# Designing an antibody Fv against BtrW

The target is the bacterial serine/threonine-protein kinase BtrW: MIMKKMPARVESLHELLTFIRAEAKKRGFSESALNRIELVAEEALVNVFVHGYAKGQGQVEVRCLVADDPSLTIEIHDTGVAFDPLSLADPDVQSDLTKRKIGGMGVFFIRKMTDRVAYRREGNSNILAMTFLNR

The starting Fv, with each chain numbered sequentially: VH: EVQLVQSGAEVKKPGASVKVSCKASGYTDTSYFVHWVRQAPGQGLEWIGGIIPKIGETFYRRKFQGRVTMTADTSTSTVYMELSSLRSEDTAVYYCARQKISRSPKSYWGQGTLVTVSS VL: DVQVTQSPSSLSASVGDRVTITCRSSESLDYIGGYSSLSWYLHKPGKAPQLLIYEASTRASGVPDRFSGSGSGTDFTLTISSLQPEDFATYYCQQTRDVLLTFGQGTKVEIK

Backbone model:
Amino acid sequence: MIMKKMPARVESLHELLTFIRAEAKKRGFSESALNRIELVAEEALVNVFVHGYAKGQGQVEVRCLVADDPSLTIEIHDTGVAFDPLSLADPDVQSDLTKRKIGGMGVFFIRKMTDRVAYRREGNSNILAMTFLNR
Amino acid sequence: EVQLVQSGAEVKKPGASVKVSCKASGYTDTSYFVHWVRQAPGQGLEWIGGIIPKIGETFYRRKFQGRVTMTADTSTSTVYMELSSLRSEDTAVYYCARQKISRSPKSYWGQGTLVTVSS
Amino acid sequence: DVQVTQSPSSLSASVGDRVTITCRSSESLDYIGGYSSLSWYLHKPGKAPQLLIYEASTRASGVPDRFSGSGSGTDFTLTISSLQPEDFATYYCQQTRDVLLTFGQGTKVEIK
């Protein structure tokens, strides 16, 4: 596991995305996959910058988790107000096709572009975990 | 500081295709979504579809699915919209627009391209 | 698809008048975090559309203070507090909750 912690504001975005892209590149993701990972990570980070803290005060930590399989999990940790950007407690979204979940374009792209996504709250920390398979 | 410049007006016959270009100048280090909106004479604004140039992902209004293709050339900062099987009802001014995917206090629009479909 | 419907389709007003335009959505546009995914545009013939309001109530950069947006859920309002001669235009609401964006049918504002 490797991590980077920075102020939760827009000025940190480029450095955090560079960190994420570099870690994904080390794991052999193609340029197309790197662009996709970076897009999704940007959306998730901006949500923290805008929704997680009043007036952009606080910290964000990005953790890159590597398993033995060809995958990368990116966790975004913040200690802001409780906020599930996906409205998901369980990835079984297909079972409720009669109701439309509320979400912006960014939430749509996170769901569409990641292979596995989960949200959890641990103590005062929000944790968004996004897993990308290298296939 | 971003400018969007579209290709010039076109006159087409029914059944033909048209390809409109939208070139961006200026730089941004954020992700963006480019989308197309048209206005036929006497009608309101109609959203056609969009593309995320960074990844090539496209989204089309069902009405246009099967007739529209959007592509991007990131080396020239240019997005294209091709509409096929043209009908007289497709006569309109076509606009490209660019915005950030997340939240955007800014919206950039091209100058519009008049496409006329007549026999 | 999420439909949005504007009222009225047209109106006439004098310079200085307060103008109110409503937009109703077929589904809630509320977004997690207390935001609403609705934008307002101004469009004049021969010009590109101009963004006025995004997220129901946030004024876009460079837009005068006389323009304000309000509402949540399915009901939204654009208010022009003191109509100016340059505000003669057609106004559109747009849902931005889904990537498949939808415009309202428009409201034409004419100056008496």
């Amino acid at each position: 596991m490797i991590m980077k912690k920075m102020p939760a504001r827009v000025e940190s975005l480029h450095e955090l995305l560079t960190f994420i892209r570099a870690e994904a590149k080390k794991r052999g993701f193609s340029e197309s996959a790197l662009n996709r990972i970076e897009l999704v990570a940007e959306e998730a980070l901006v949500n923290v910058f805008v929704h997680g803290y009043a007036k952009g005060q606080g910290q964000v930590e990005v953790r890159c988790l590597v398993a033995d399989d060809p995958s990368l999990t990116i966790e975004i940790h913040d200690t802001g107000v409780a906020f599930d950007p996906l409205s998901l407690a369980d990835p079984d979204v297909q079972s409720d096709l009669t109701k439309r979940k509320i979400g912006g374009m960014g939430v749509f792209f996170i769901r569409k572009m990641t292979d596995r996504v989960a949200y959890r709250r641990e103590g005062n920390s929000n944790i968004l975990a996004m897993t990308f398979l290298n296939r | 500081e971003v400018q969007l410049v579209q290709s010039g007006a076109e006159v087409k016959k029914p059944g033909a295709s048209v390809k409109v270009s939208c070139k961006a100048s200026g730089y941004t280090d954020t992700s963006y979504f480019v989308h197309w909106v048209r206005q036929a004479p006497g009608q309101g604004l109609e959203w056609i579809g969009g593309i995320i140039p960074k990844i090539g992902e496209t989204f089309y209004r069902r009405k246009f699915q099967g007739r529209v293709t959007m592509t991007a050339d990131t080396s020239t900062s240019t997005v294209y919209m091709e509409l096929s099987s043209l009908r007289s009802e497709d006569t309109a001014v076509y606009y490209c627009a660019r915005q950030k995917i997340s939240r955007s206090p800014k919206s950039y629009w091209g100058q519009g391209t008049l496409v006329t479909v007549s026999s | 698809d999420v439909q949005v419907t504007q009222s009225p389709s047209s109106l006439s007003a004098s310079v200085g008048d307060r103008v109110t335009i409503t937009c109703r959505s077929s589904e809630s546009l509320d977004y997690i975090g207390g935001y609403s995914s609705l934008s307002w545009y101004l469009h004049k013939p021969g010009k590109a559309p101009q963004l006025l309001i995004y997220e129901a109530s946030t004024r876009a950069s460079g837009v005068p203070d006389r323009f304000s947006g309000s509402g949540s859920g399915t009901d939204f309002t654009l208010t022009i507090s003191s109509l100016q001669p340059e505000d003669f235009a057609t106004y559109y609401c747009q849902q931005t909750r889904d990537v498949l964006l939808t415009f309202g049918q428009g409201t034409k504002v004419e100056i008496k």

Every structure and binding outcome here is computed rather than measured.

## The contacts with target F109, H51 and G103

What happens with VH I52→M and VH Q99→I?

Prediction: The pair is expected to weaken binding greatly. VH I52, in CDR-H2, rests against target F109, while VH Q99, in CDR-H3, grazes target M105. The candidate cannot be placed reliably, so its contacts offer no explanation.

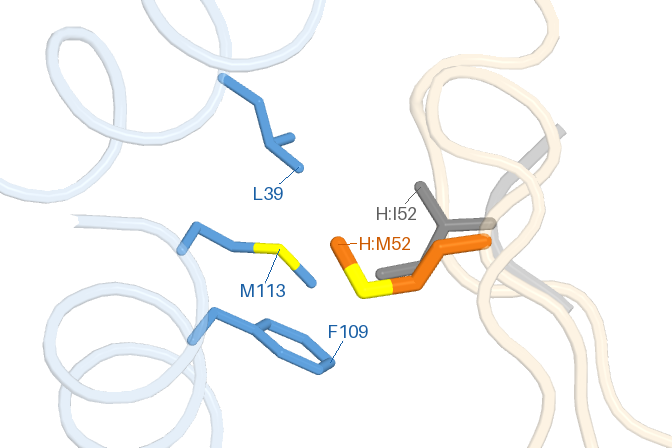
VH I52→M overlaid on the earlier pose, with the old side chain gray, the new one orange and target L39, F109 and M113 blue. Throughout, dashed lines are the polar contacts of just the one model drawn; only those that persist from model to model count as bonds in the text.

How do VH R103→E and VL Y35→L fare?

Prediction: Modelled binding is essentially unchanged, and the starting design stays. VH 103 has no stable target contact with either charge. VL 35, in CDR-L1, loses touch with target H51, and VH I101 with target L39, suggesting that these contacts are dispensable here.

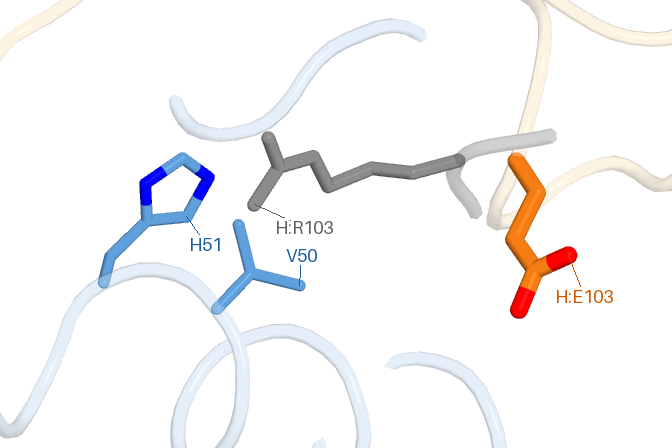
VH R103→E, shown with target V50 and H51.

What about VL Y31→H with VL D98→W?

Prediction: Computed binding weakens sharply. VL Y31, in CDR-L1, lies against target loop residues I102 and G103, and VL D98, in CDR-L3, brushes target M105. No dependable pose emerges to show whether the more polar ring or the bulky tryptophan is responsible.

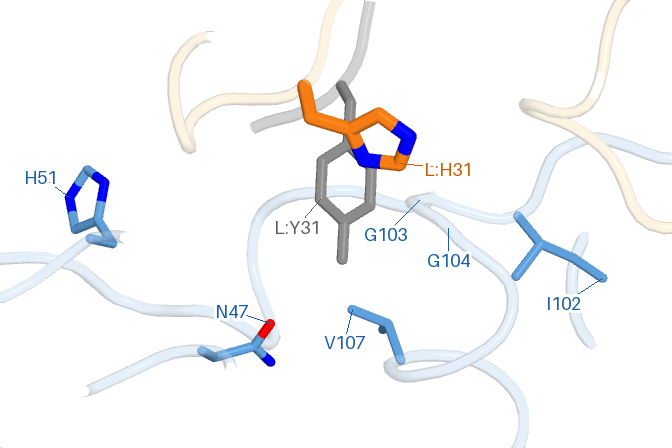
VL Y31→H, with target H51, I102, G103 and G104.

## CDR-H2 and CDR-L3

What follows from VH I52→V, VH K54→S and VL L101→I?

Prediction: Together they are predicted to weaken binding. VH V52 still meets target F109, and VL I101 sits against target M105, which leucine only skimmed. VH S54 makes a backbone hydrogen bond with target N35, but lysine's packing there and its salt bridge to target E38 are gone, a plausible cause.

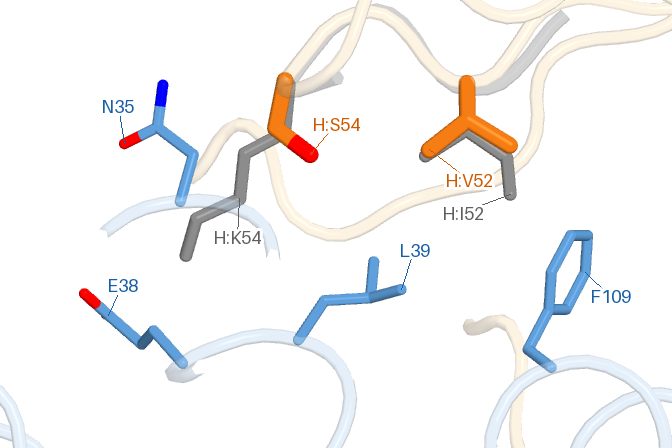
VH K54→S and VH I52→V, with target N35, E38, L39 and F109.

And VH K54→S alone?

Prediction: This too weakens predicted binding. The new pose is uncertain, but a short, neutral serine cannot reproduce the salt bridge to target E38, so lysine's reach and charge probably matter.

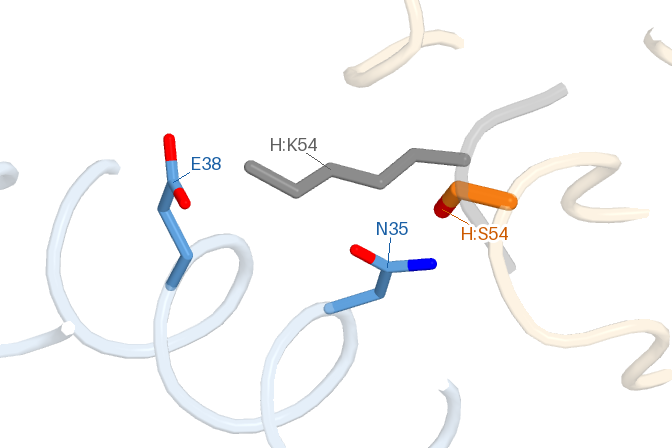
VH K54→S, with target N35 and E38.

How does CDR-L3 respond to VL D98→Y and VL V99→L?

Prediction: Binding is expected to be much weaker. VL V99 nestles against target F108 and F109, while VL D98 scarcely reaches target M105. Larger side chains might crowd this surface, though without a trustworthy pose that remains a guess.

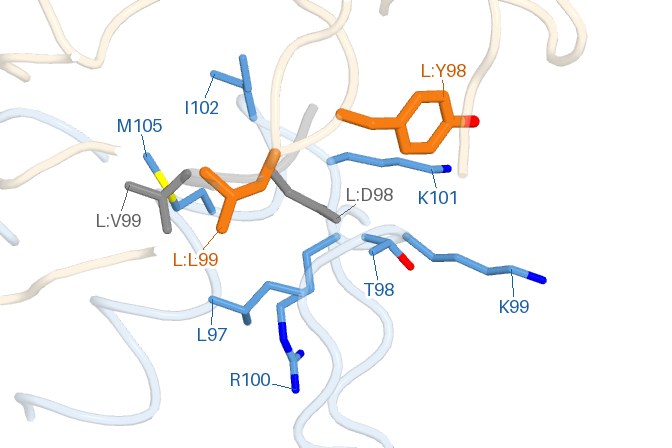
VL V99→L and VL D98→Y, with target R100, K101, I102 and M105.

What does VH I55→V do?

Prediction: It is predicted to strengthen binding, giving a new best design so far. Valine keeps isoleucine's contacts with target N35, R36, L39 and M113, and neighbouring VH K54 now reaches target L39. Trimming one carbon may let CDR-H2 settle more snugly against these helices.

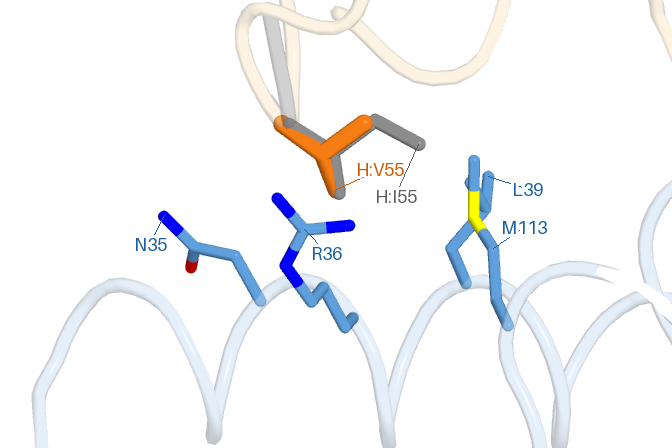
VH I55→V, with target N35, R36, L39 and M113.

Building on that design, what comes of VH V55→Y and VH R103→N?

Prediction: Modelled binding weakens substantially. VH Y55 keeps target N35 and L39, meets E38 and hydrogen-bonds to E42, but leaves R36 and M113. VH K54 loses both its salt bridge to target E38 and its contact with L39. VH 103 has no lasting contact before or after, so disruption by the large ring seems the likelier cause.

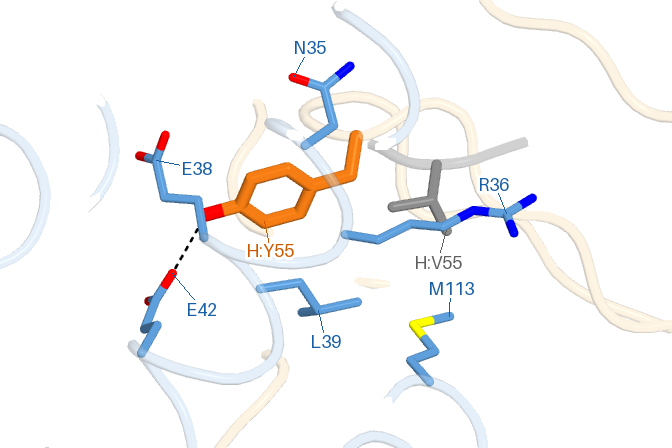
VH V55→Y, with target N35, E38, L39, E42 and M113.

## CDR-H1, CDR-L1 and nearby loops

Where do VH S31→Y and VH E57→Q lead?

Prediction: They lead to far weaker computed binding. In the best design so far, VH S31 in CDR-H1 hydrogen-bonds to target E42, and VH E57 in CDR-H2 leans on target M113. Added bulk or lost charge could matter, but the candidate's placement is too uncertain to say.

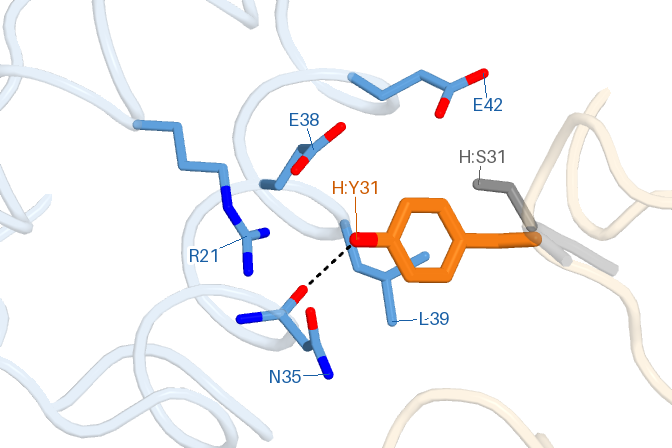
VH S31→Y, with target N35, E38, L39 and E42.

What is the effect of VH S104→P with VL Y31→F?

Prediction: The pair strengthens predicted binding, and both mutations are kept. Without its hydroxyl, the VL 31 ring moves from target I102 to G103 and G104, glycines whose exposed backbone can suit a flat ring. VH P104 makes no stable contact but may stiffen CDR-H3, where VH R103 gains a hydrogen bond to target H51 and VH I101 loses target L39. Neither mutation can be credited alone.

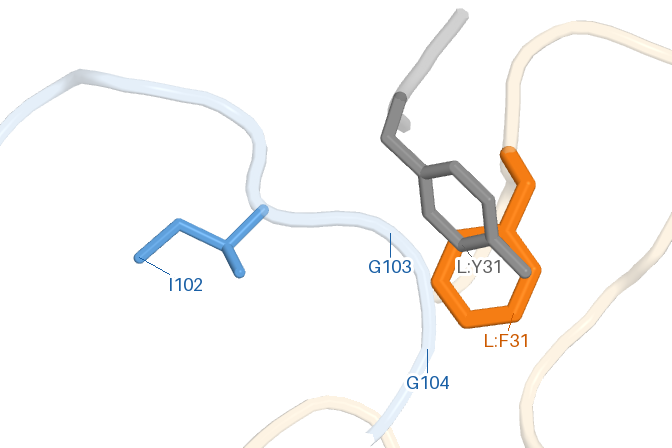
VL Y31→F, with target I102, G103 and G104.

How does a candidate with VH D29→K, VH I52→V and VH K54→N compare?

Prediction: Its binding is expected to be far weaker. VH 29 loses its faint touch on target V10 and L13, and VH 52 keeps target F109 but gives up L39, as does VH V55. VH N54 offers only a backbone hydrogen bond with target N35, forfeiting lysine's packing and salt bridge to target E38. That echoes the serine result, and new contacts elsewhere, such as VL I32 with target P85, apparently cannot compensate.

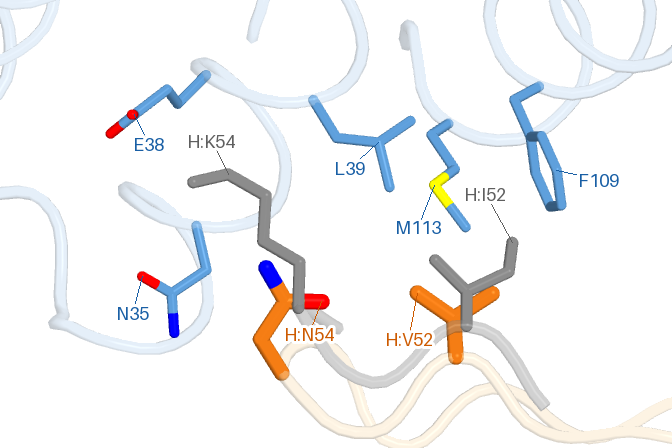
VH K54→N and VH I52→V, with target N35, E38, L39 and F109.

## The hydrophobic patch and its surroundings

What results from VH F33→R, VH I101→V and VL L101→P?

Prediction: These mutations are predicted to weaken binding severely. All three original residues touch target M105, VL L101 only lightly, and VH I101 also meets target F109. Putting a charge beside methionine may be costly, but no reliable pose separates that from the shorter valine or the proline.

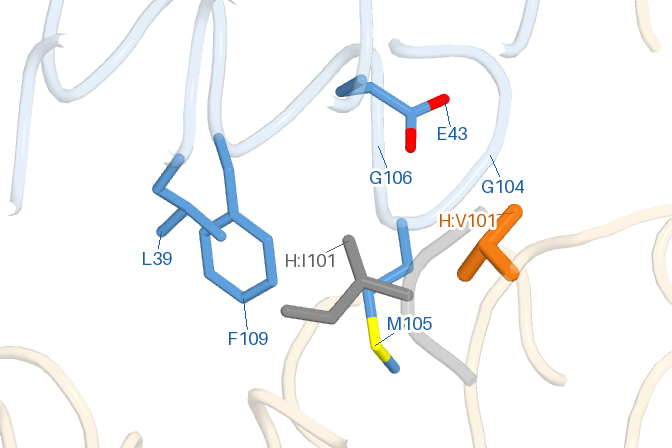
VH I101→V overlaid on the earlier pose, with target L39, E43, M105 and F109.

What if VH I52→V is paired with VL V99→P?

Prediction: Computed binding strengthens, and both mutations carry forward. VH V52 retains target F109 while losing L39. VL P99 preserves valine's contacts with target F108 and F109, VL D98 gains target F108, and VL Y35 loses target H51. Proline often sits well against aromatic rings and may steady CDR-L3, although its share is not isolated here.

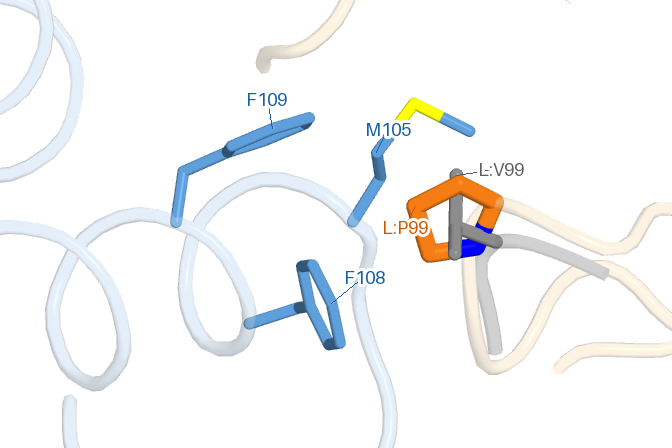
VL V99→P, with target M105, F108 and F109.

How does VH K54→R turn out?

Prediction: The swap is expected to weaken binding. Arginine keeps the salt bridge to target E38 and contact with N35, but loses lysine's backbone hydrogen bond with N35 and its packing against E38 and L39. It also approaches the positive target R21. Charge alone therefore seems insufficient.

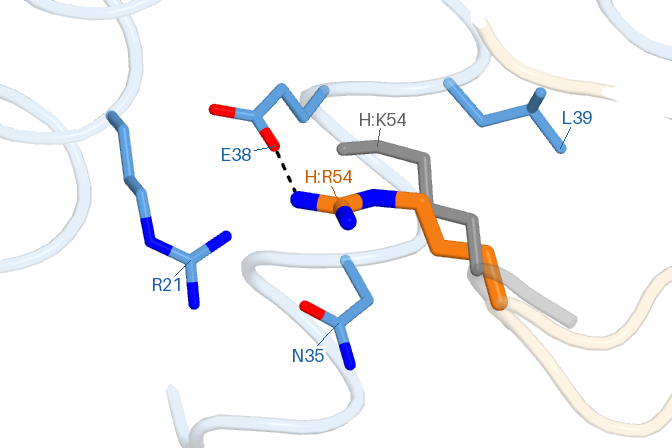
VH K54→R, with target R21, N35, E38 and L39.

What do VH D29→K, VL T58→N and VL T96→S bring?

Prediction: They strengthen modelled binding and join the best design so far. VH 29 still grazes target V10 and L13 but no longer E42, VL 58 in CDR-L2 remains without stable contact, and VL 96 still brushes target M105. VL Y35 regains target H51, while VH F59 loses target K112. Removing an acid near target E42 might help, but the contacts do not clearly explain the gain.

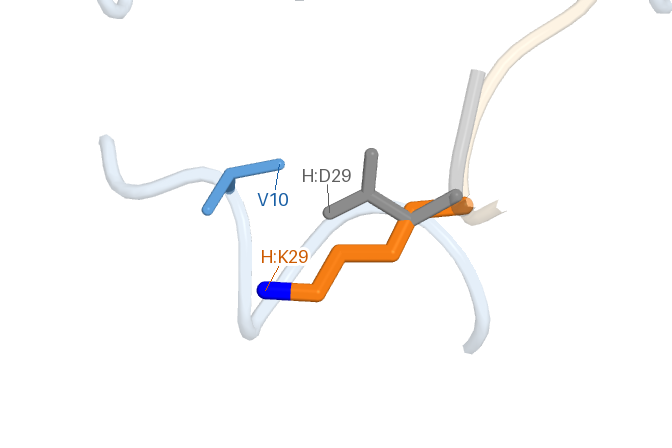
VH D29→K, shown with target V10.

What happens with VL P99→V and VL L101→E?

Prediction: Binding is predicted to weaken greatly. VL V99 holds target F108 but not F109, and VL E101, like leucine, only skims target M105. The pose shifts, parting VH R103 from target H51 and VL D98 from target F108. Losing proline's rigidity and bringing charge near a hydrophobic surface could both contribute.

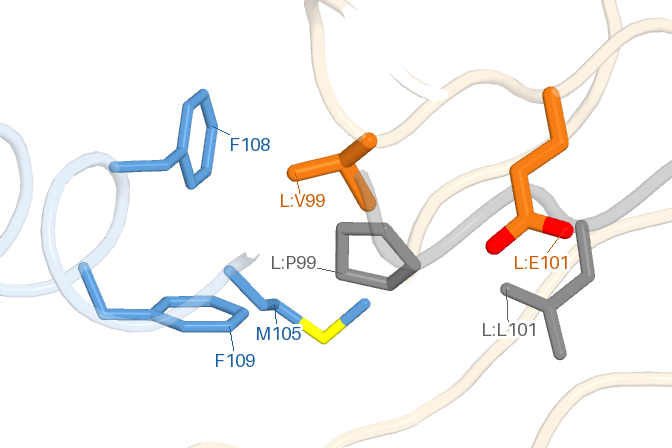
VL P99→V and VL L101→E, with target M105, F108 and F109.

## The whole interface

The best design overall carries VH D29→K, I52→V, I55→V and S104→P, plus VL Y31→F, T58→N, T96→S and V99→P. Its interface is modelled with confidence, and its predicted binding is far stronger than the starting design's.

Its sequence: VH: EVQLVQSGAEVKKPGASVKVSCKASGYTKTSYFVHWVRQAPGQGLEWIGGIVPKVGETFYRRKFQGRVTMTADTSTSTVYMELSSLRSEDTAVYYCARQKISRPPKSYWGQGTLVTVSS VL: DVQVTQSPSSLSASVGDRVTITCRSSESLDFIGGYSSLSWYLHKPGKAPQLLIYEASNRASGVPDRFSGSGSGTDFTLTISSLQPEDFATYYCQQSRDPLLTFGQGTKVEIK

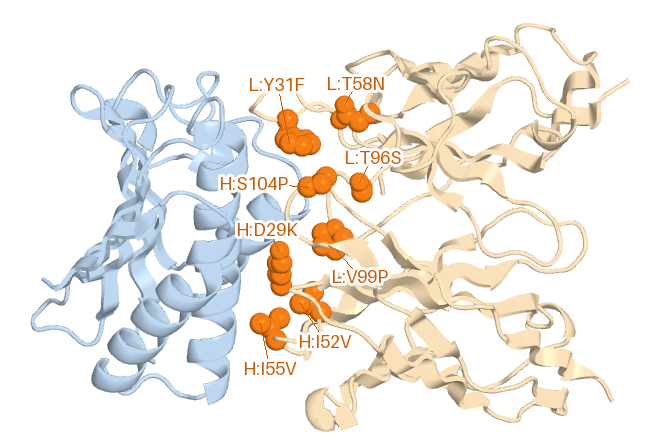
The final complex, with BtrW pale blue, the Fv pale orange and side chains that differ from the start as orange spheres.

The predictions favor hydrophobic cover for target M105, F108 and F109: aromatic rings at VH 33 and 59, aliphatic side chains at VH 52 and 101, and proline at VL 99. Along the helix bearing target N35 to E42, single mutations give the clearest guidance, favoring lysine at VH 54 to pair with target E38 and compact valine at VH 55.

Around this core, the favored design has small, polar VH S31 hydrogen-bonding to target E42, acidic VH E57 pairing with target K112, VH R103 reaching target H51, and aromatic VL F31 lying on target G103 and G104.

The predictions argue against replacing VH K54, even with arginine. Less certainly, because those mutations came in groups, they disfavor bulky rings at VH 31, VH 55 and VL 98, and new charges beside target M105.